Side-chain substitutions in a nanobody against a VapC family toxin

The starting design is a 116-residue nanobody that sits against a largely helical face of its target, a type II toxin-antitoxin system VapC family toxin from Algoriphagus. All structures and binding outcomes here are computed, and none has been checked by experiment.

Target: MRIFFDVNTILDFFLERSPNQSVVNSLFEKLDQGKITGFITISVIQTCSYYLAQAKGTQVTKEIVGIICRKFQLIEGTKMDVMSAVESSHDDIEDAIHFFTCLSNGIQ

Starting nanobody: QVQLVESGGGLVQPRGSLRLSCAASGFTKGIYAISWYRQAPGKEREMVSTIIFRNDSTNYSDSVKGRFTISRDNAKNTVYLHMNSLKPEDTAVYYCNALRDFYMPWGQGTQVTVSS

Modelled complex:
Amino acid sequence: MRIFFDVNTILDFFLERSPNQSVVNSLFEKLDQGKITGFITISVIQTCSYYLAQAKGTQVTKEIVGIICRKFQLIEGTKMDVMSAVESSHDDIEDAIHFFTCLSNGIQ
Amino acid sequence: QVQLVESGGGLVQPRGSLRLSCAASGFTKGIYAISWYRQAPGKEREMVSTIIFRNDSTNYSDSVKGRFTISRDNAKNTVYLHMNSLKPEDTAVYYCNALRDFYMPWGQGTQVTVSS
């Protein structure tokens, strides 16, 4: 199963801040077991790093980014994906860019 | 799994000292960091200090810099928090937390009370 992970999902896990924390924890357990393949963008890593450093400090954040890079596959968006998002009916441009980036990389 | 047990808390006078211990047991290979957090009544849990196992680098919150020192003993799988020049504001339950890939266990906590 191939799943894209957004900023909120990663922060919910590492900051333990979800009202449905058991669901988030189960998702990361499946990722760690290899039952799912996780996908992420560099922009998600950059945003997560900012918030993780505020809560956990810079040095723990570097260790977390290392874990993310080893456990996730990185995907890239293109200019075409951004333009598809702009032309779409999606109200949230960030979510739309992630959606079209996932489509162009063969991810649900 | 990793299990963490804190010890060394207690009642201490202002300007006093304590040493907290965080003993890690179970499957401890692959721990990247151990951090101390604290939670005072009515406040959110806050980071106090961290040690990175890869290189022994350390980090401290501004409120404890120069007063607290974190260290570890690899032979005992134990991390210490040496607390000096204690203030009433340091009164809290102190927790240790480990980072091991996608597993972040917490200890049960140890109470530190700095009385006037």
């Amino acid at each position: 199963m191939r799943i894209f992970f957004d900023v909120n999902t990663i922060l919910d896990f590492f900051l333990e801040r979800s009202p449905n924390q058991s669901v988030v924890n189960s998702l990361f357990e499946k990722l760690d077991q290899g039952k799912i393949t996780g996908f992420i963008t560099i922009s998600v890593i950059q945003t997560c790093s900012y918030y993780l450093a505020q809560a956990k400090g810079t040095q723990v954040t570097k260790e977390i980014v290392g874990i993310i890079c080893r456990k996730f596959q990185l995907i890239e968006g293109t200019k075409m994906d951004v333009m598809s998002a702009v032309e779409s009916s999606h109200d949230d441009i960030e979510d739309a860019i992630h959606f079209f980036t996932c489509l162009s990389n063969g991810i649900q | 799994q990793v299990q963490l047990v804190e010890s060394g808390g207690g009642l201490v006078q202002p300007r006093g000292s304590l040493r907290l211990s965080c003993a890690a047991s179970g499957f401890t290979k692959g721990i990247y960091a151990i951090s101390w957090y604290r939670q005072a009544p009515g406040k959110e849990r806050e980071m106090v200090s961290t040690i990175i196992f890869r290189n022994d680098s350390t980090n401290y919150s501004d409120s404890v810099k120069g007063r607290f020192t974190i260290s570890r003993d690899n032979a005992k799988n134990t991390v210490y928090l040496h607390m000096n020049s204690l203030k009433p504001e340091d009164t809290a339950v102190y927790y240790c937390n480990a980072l091991r890939d996608f597993y972040m266990p917490w200890g049960q906590g140890t109470q530190v009370t700095v009385s006037s």

Residues are numbered sequentially along each chain, not by an antibody scheme. In the binder's CDR3, Phe102 lies among target Phe13, Phe14, Phe28, Leu31 and neighboring residues, Leu99 rests on Ile64 and Ile67, and Asp101 pairs with Lys71. CDR2 covers target Gln59, Val60 and Glu63, while Tyr32 of CDR1 hydrogen-bonds to Arg70. Each mutant is built on the baseline, the best design so far, and substitutions always refer to the binder.

In the event of p.Leu99Phe, affinity for the target is predicted to fall sharply. Leucine fits against target Ile64 and Ile67, whereas the mutant cannot be placed reliably on the target. The rigid ring may be too bulky for this aliphatic surface.

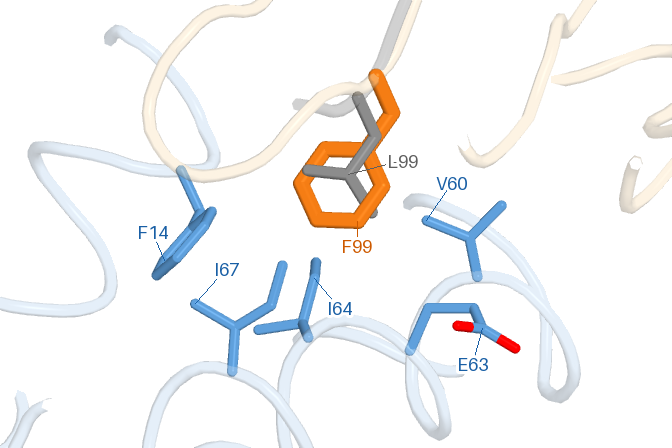
The p.Leu99Phe site, with the old side chain in gray, the new one in orange and target residues including Ile64 and Ile67 in blue. Here and below, any dashes link polar atoms that lie close in one sampled model; only those that persist from model to model count as bonds in the text.

What p.Leu99Met produces in the model is much weaker binding. Again no dependable pose emerges. Methionine is hydrophobic and flexible, so the two mutants together suggest that target Ile64 and Ile67 favor leucine's compact, branched shape.

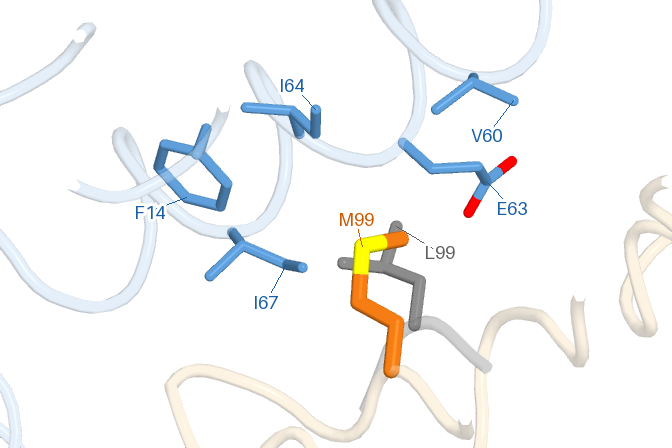
The p.Leu99Met site with target Val60, Ile64 and Ile67.

Predicted affinity for the p.Thr58Asp variant stays about the same. Threonine makes no consistent contact and aspartate only grazes target Gln59, leaving the new charge little to act on. The baseline is unchanged.

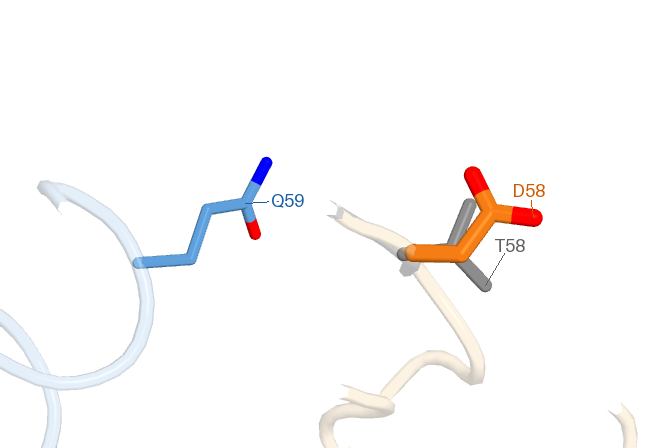
The p.Thr58Asp site with target Gln59.

Were the binder to take on p.Phe53Ser, the expected result would be improved binding. Neither side chain holds a contact with the target, but binder Asn59 now rests against target Gln59. Removing the ring may let CDR2 settle differently. This mutant becomes the baseline.

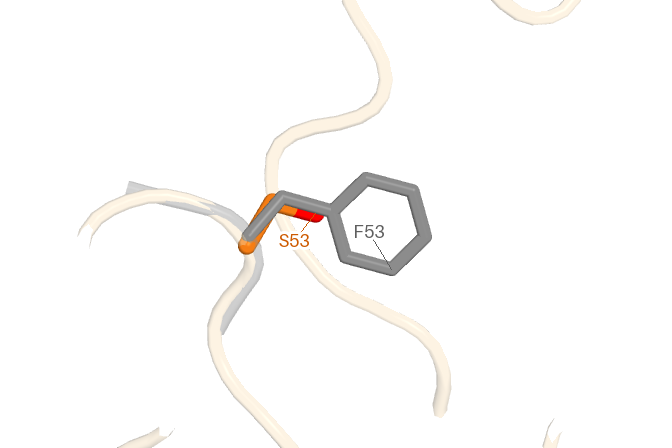
The p.Phe53Ser site, with no target residue near enough to draw.

With p.Phe102Tyr, predicted affinity drops steeply. Phenylalanine sits among target Phe13, Phe14, Phe28, Leu31 and Ile67, but the tyrosine mutant has no convincing placement. The added hydroxyl probably finds neither room nor a suitable partner in this mostly nonpolar pocket.

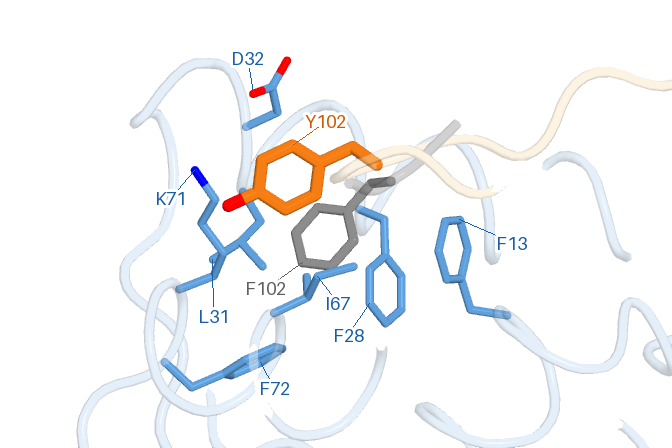
The p.Phe102Tyr site with target Phe13, Phe28, Leu31 and Ile67.

The p.Ile52Leu substitution produces weaker modelled binding. Isoleucine spans target Gln59, Val60 and Glu63, while leucine keeps only Gln59. Moving the branch away from the backbone appears to spoil the fit against the helix.

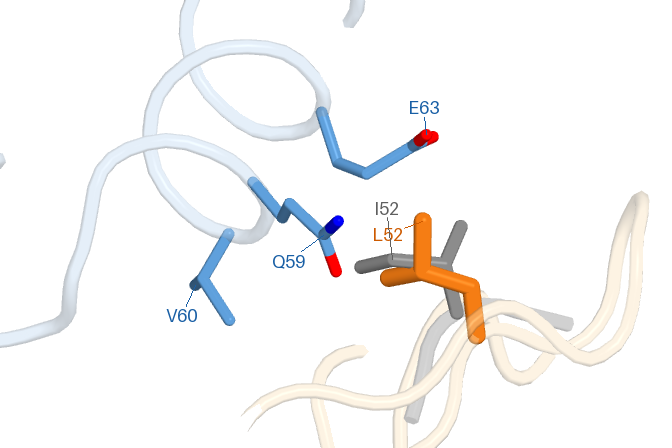
The p.Ile52Leu site with target Gln59, Val60 and Glu63.

Predicted affinity for the p.Ile52Met variant goes down a long way. Methionine reaches the same target residues as isoleucine, but binder Arg54 stops packing against Glu63 and binder Asn59 leaves Gln59. Isoleucine's stiff, beta-branched shape may help position its neighbors as well as make its own contacts.

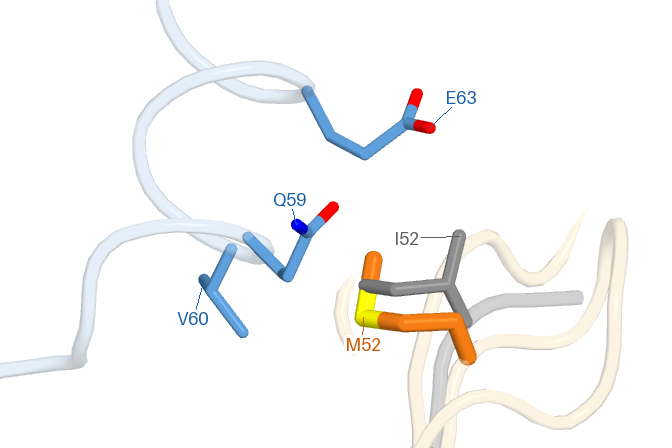
The p.Ile52Met site with target Gln59, Val60 and Glu63.

Were the binder to take on p.Asn59Lys, a large loss of binding would be expected. Asparagine lies against target Gln59, whereas lysine finds no steady partner, and the distant salt bridge from binder Asp101 to target Lys71 also disappears. A short, neutral side chain seems better suited here, possibly because target Lys56 is nearby.

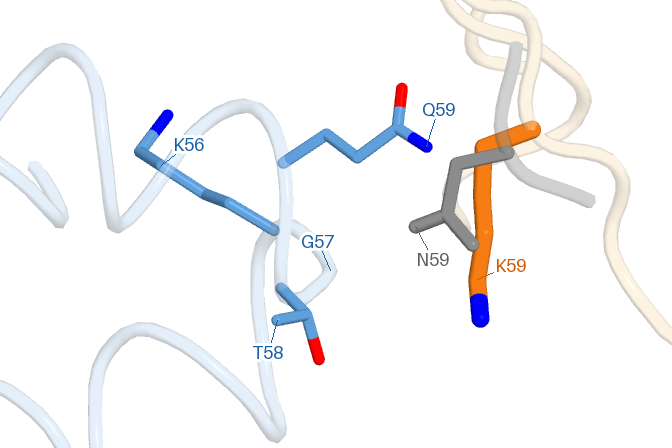
The p.Asn59Lys site with target Lys56, Thr58 and Gln59.

In the event of p.Ser35Thr, computed affinity decreases greatly. Both side chains only brush target Val60, although binder Asn59 loses its contact with Gln59. The extra methyl group may disturb the binder's own packing, but the contacts do not explain so large an effect.

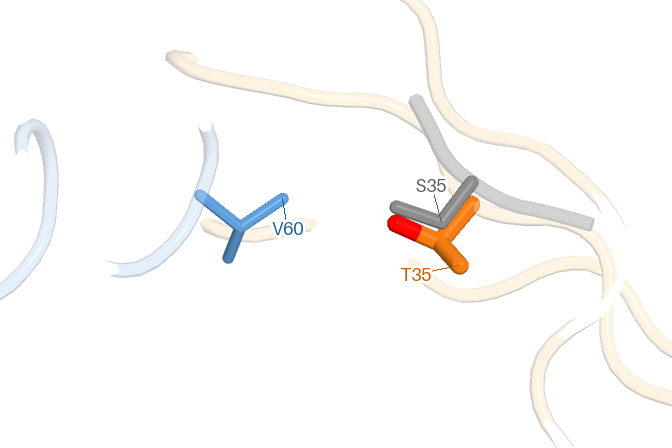
The p.Ser35Thr site with target Val60.

What p.Ser57Lys produces is tighter predicted binding. Serine makes only glancing contact with target Gln59 in the baseline, while lysine lies against it, presumably using its long hydrocarbon stem. The mutant, which also carries p.Phe53Ser, is the new baseline.

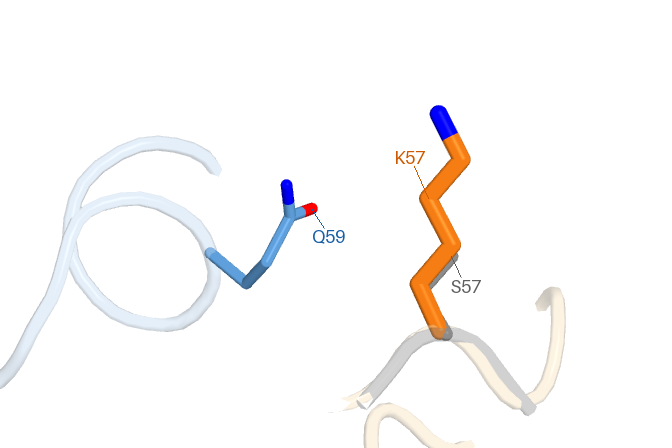
The p.Ser57Lys site with target Gln59.

Predicted affinity for the p.Asp101Val variant goes down. Valine still touches target Lys71 but cannot form aspartate's salt bridge, which is the likely cost. Binder Leu99 also loses a contact with Glu63, and binder Arg54 moves away from the like charge of Lys62, a relief that is evidently insufficient.

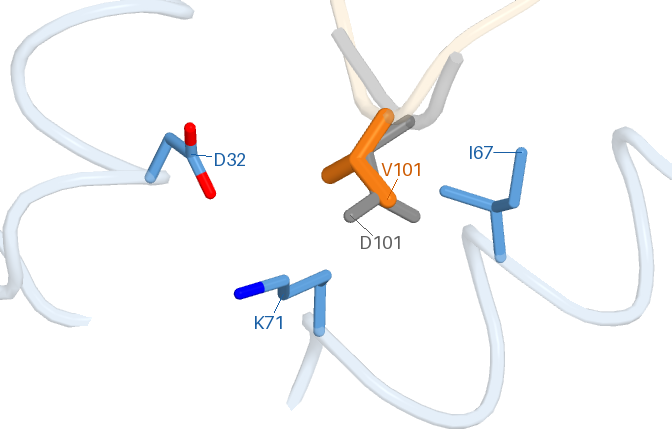
The p.Asp101Val site with target Asp32, Ile67 and Lys71.

Were the binder to take on p.Phe102Thr, little change in binding would be expected. Threonine gives up the ring's extensive packing and only skims target Phe13 and Asp32. Binder Asp101 trades its salt bridge for a backbone hydrogen bond to Lys71 and a contact with Ile67, while binder Met104 reaches Glu16. This rearrangement may offset the loss. The baseline keeps phenylalanine.

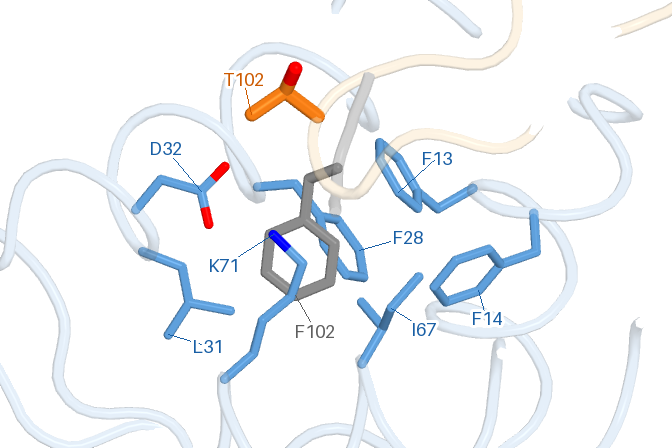
The p.Phe102Thr site with target Phe13, Phe28, Leu31 and Asp32.

With p.Lys57Asn, affinity will probably stay put, according to the model. Asparagine lies against target Gln59 as lysine does and adds a hydrogen bond. Their similar performance suggests that reaching Gln59 matters more than positive charge. Lysine stays.

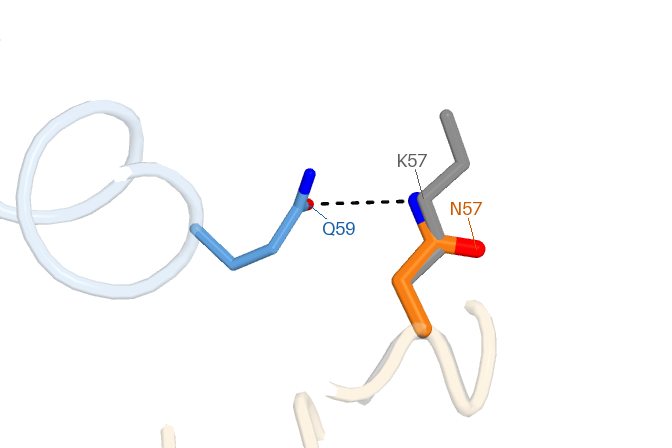
The p.Lys57Asn site with target Gln59.

The p.Tyr32His substitution produces tighter modelled binding. Histidine keeps tyrosine's contacts with target Glu63 and Ile67 but gives up Arg70, including the hydrogen bond, and binder Leu99 loses Glu63. The smaller ring may sit more comfortably on the helix, though the contacts alone do not account for the gain. It joins p.Phe53Ser+p.Ser57Lys in the baseline.

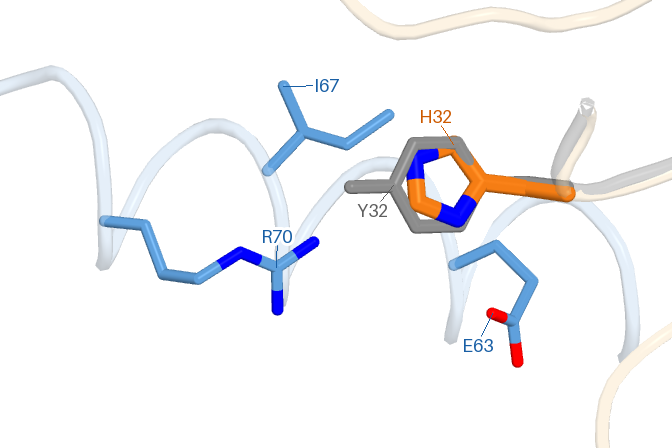
The p.Tyr32His site with target Glu63, Ile67 and Arg70.

Predicted affinity for the p.Phe102Arg variant falls heavily. Arginine abandons the nonpolar pocket and touches only target Asp32. Binder Asp101 switches its salt bridge from Lys71 to Arg70 and gains a backbone hydrogen bond to Lys71, and binder Leu99 regains Glu63, without rescuing the interface. Given the tyrosine and threonine results, the pocket seems to tolerate a small side chain better than a large one with a polar tip.

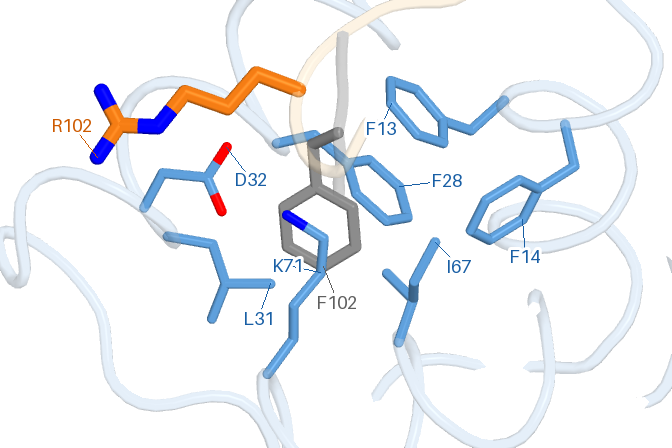
The p.Phe102Arg site with target Phe13, Phe28, Leu31 and Asp32.

Were the binder to take on p.Arg100Leu, predicted binding would be essentially unchanged. Arginine has no regular target contact, and leucine only grazes Ile67. Target Glu63 gains a contact from binder Leu99 and loses one from His32, perhaps an even exchange. The baseline keeps arginine.

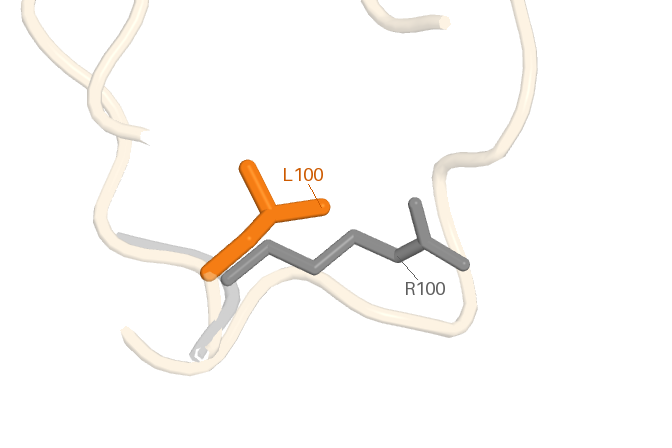
The p.Arg100Leu site, with no target residue near enough to draw.

In the event of p.Lys29Glu, affinity is expected to hold steady. Neither side chain engages the target, so the charge reversal probably lies too far away to matter. It is not carried forward.

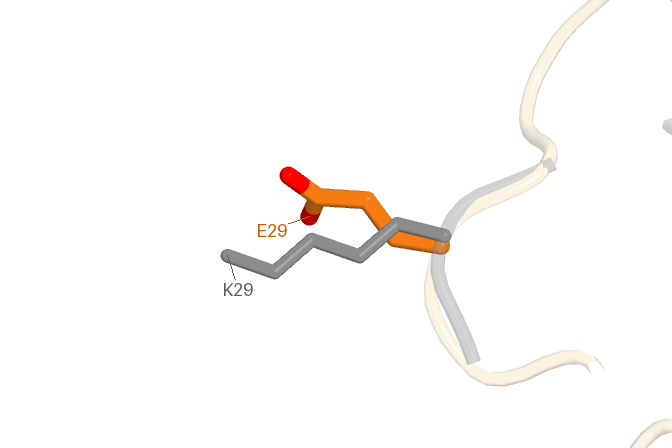
The p.Lys29Glu site, with no target residue near enough to draw.

The best design overall is p.Tyr32His+p.Phe53Ser+p.Ser57Lys. Its interface is modelled with confidence, and it is predicted to bind far better than the starting nanobody.

Final nanobody: QVQLVESGGGLVQPRGSLRLSCAASGFTKGIHAISWYRQAPGKEREMVSTIISRNDKTNYSDSVKGRFTISRDNAKNTVYLHMNSLKPEDTAVYYCNALRDFYMPWGQGTQVTVSS

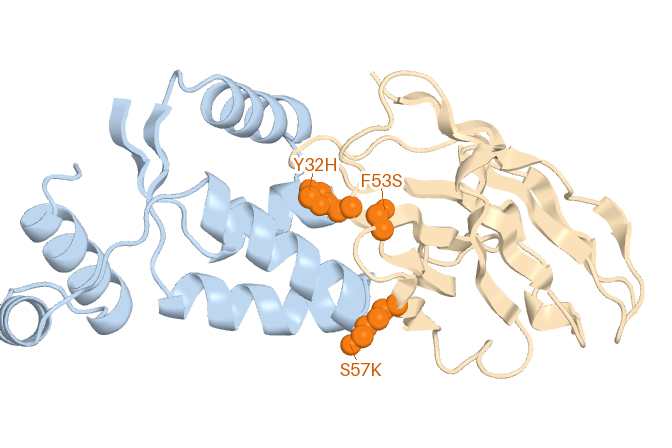
The final complex, with the target in pale blue, the binder in pale orange and the substituted side chains as orange spheres.

The predictions favor a binder that fits closely along the target helix running from Gln59 to Lys71. Shape matters in the nonpolar contacts, with leucine preferred at binder position 99, against Ile64 and Ile67, and isoleucine at 52, over Val60. Phenylalanine at 102 fills the pocket around target Phe13, Phe14 and Phe28, although threonine does about as well. Aspartate at 101 complements target Lys71, and histidine at 32 is preferred to tyrosine against Glu63 and Ile67. Target Gln59 is well served by lysine or asparagine at 57 and by asparagine at 59, which in the final model also hydrogen-bonds to the target backbone. Serine is favored at 35 and 53, despite little or no direct contact.

The predictions argue against large polar-tipped side chains at 102, reshaped hydrophobic residues at 52 or 99, valine in place of the acid at 101, lysine at 59 and even one extra methyl group at 35. The changes tried at the peripheral positions 29, 58 and 100 make little predicted difference.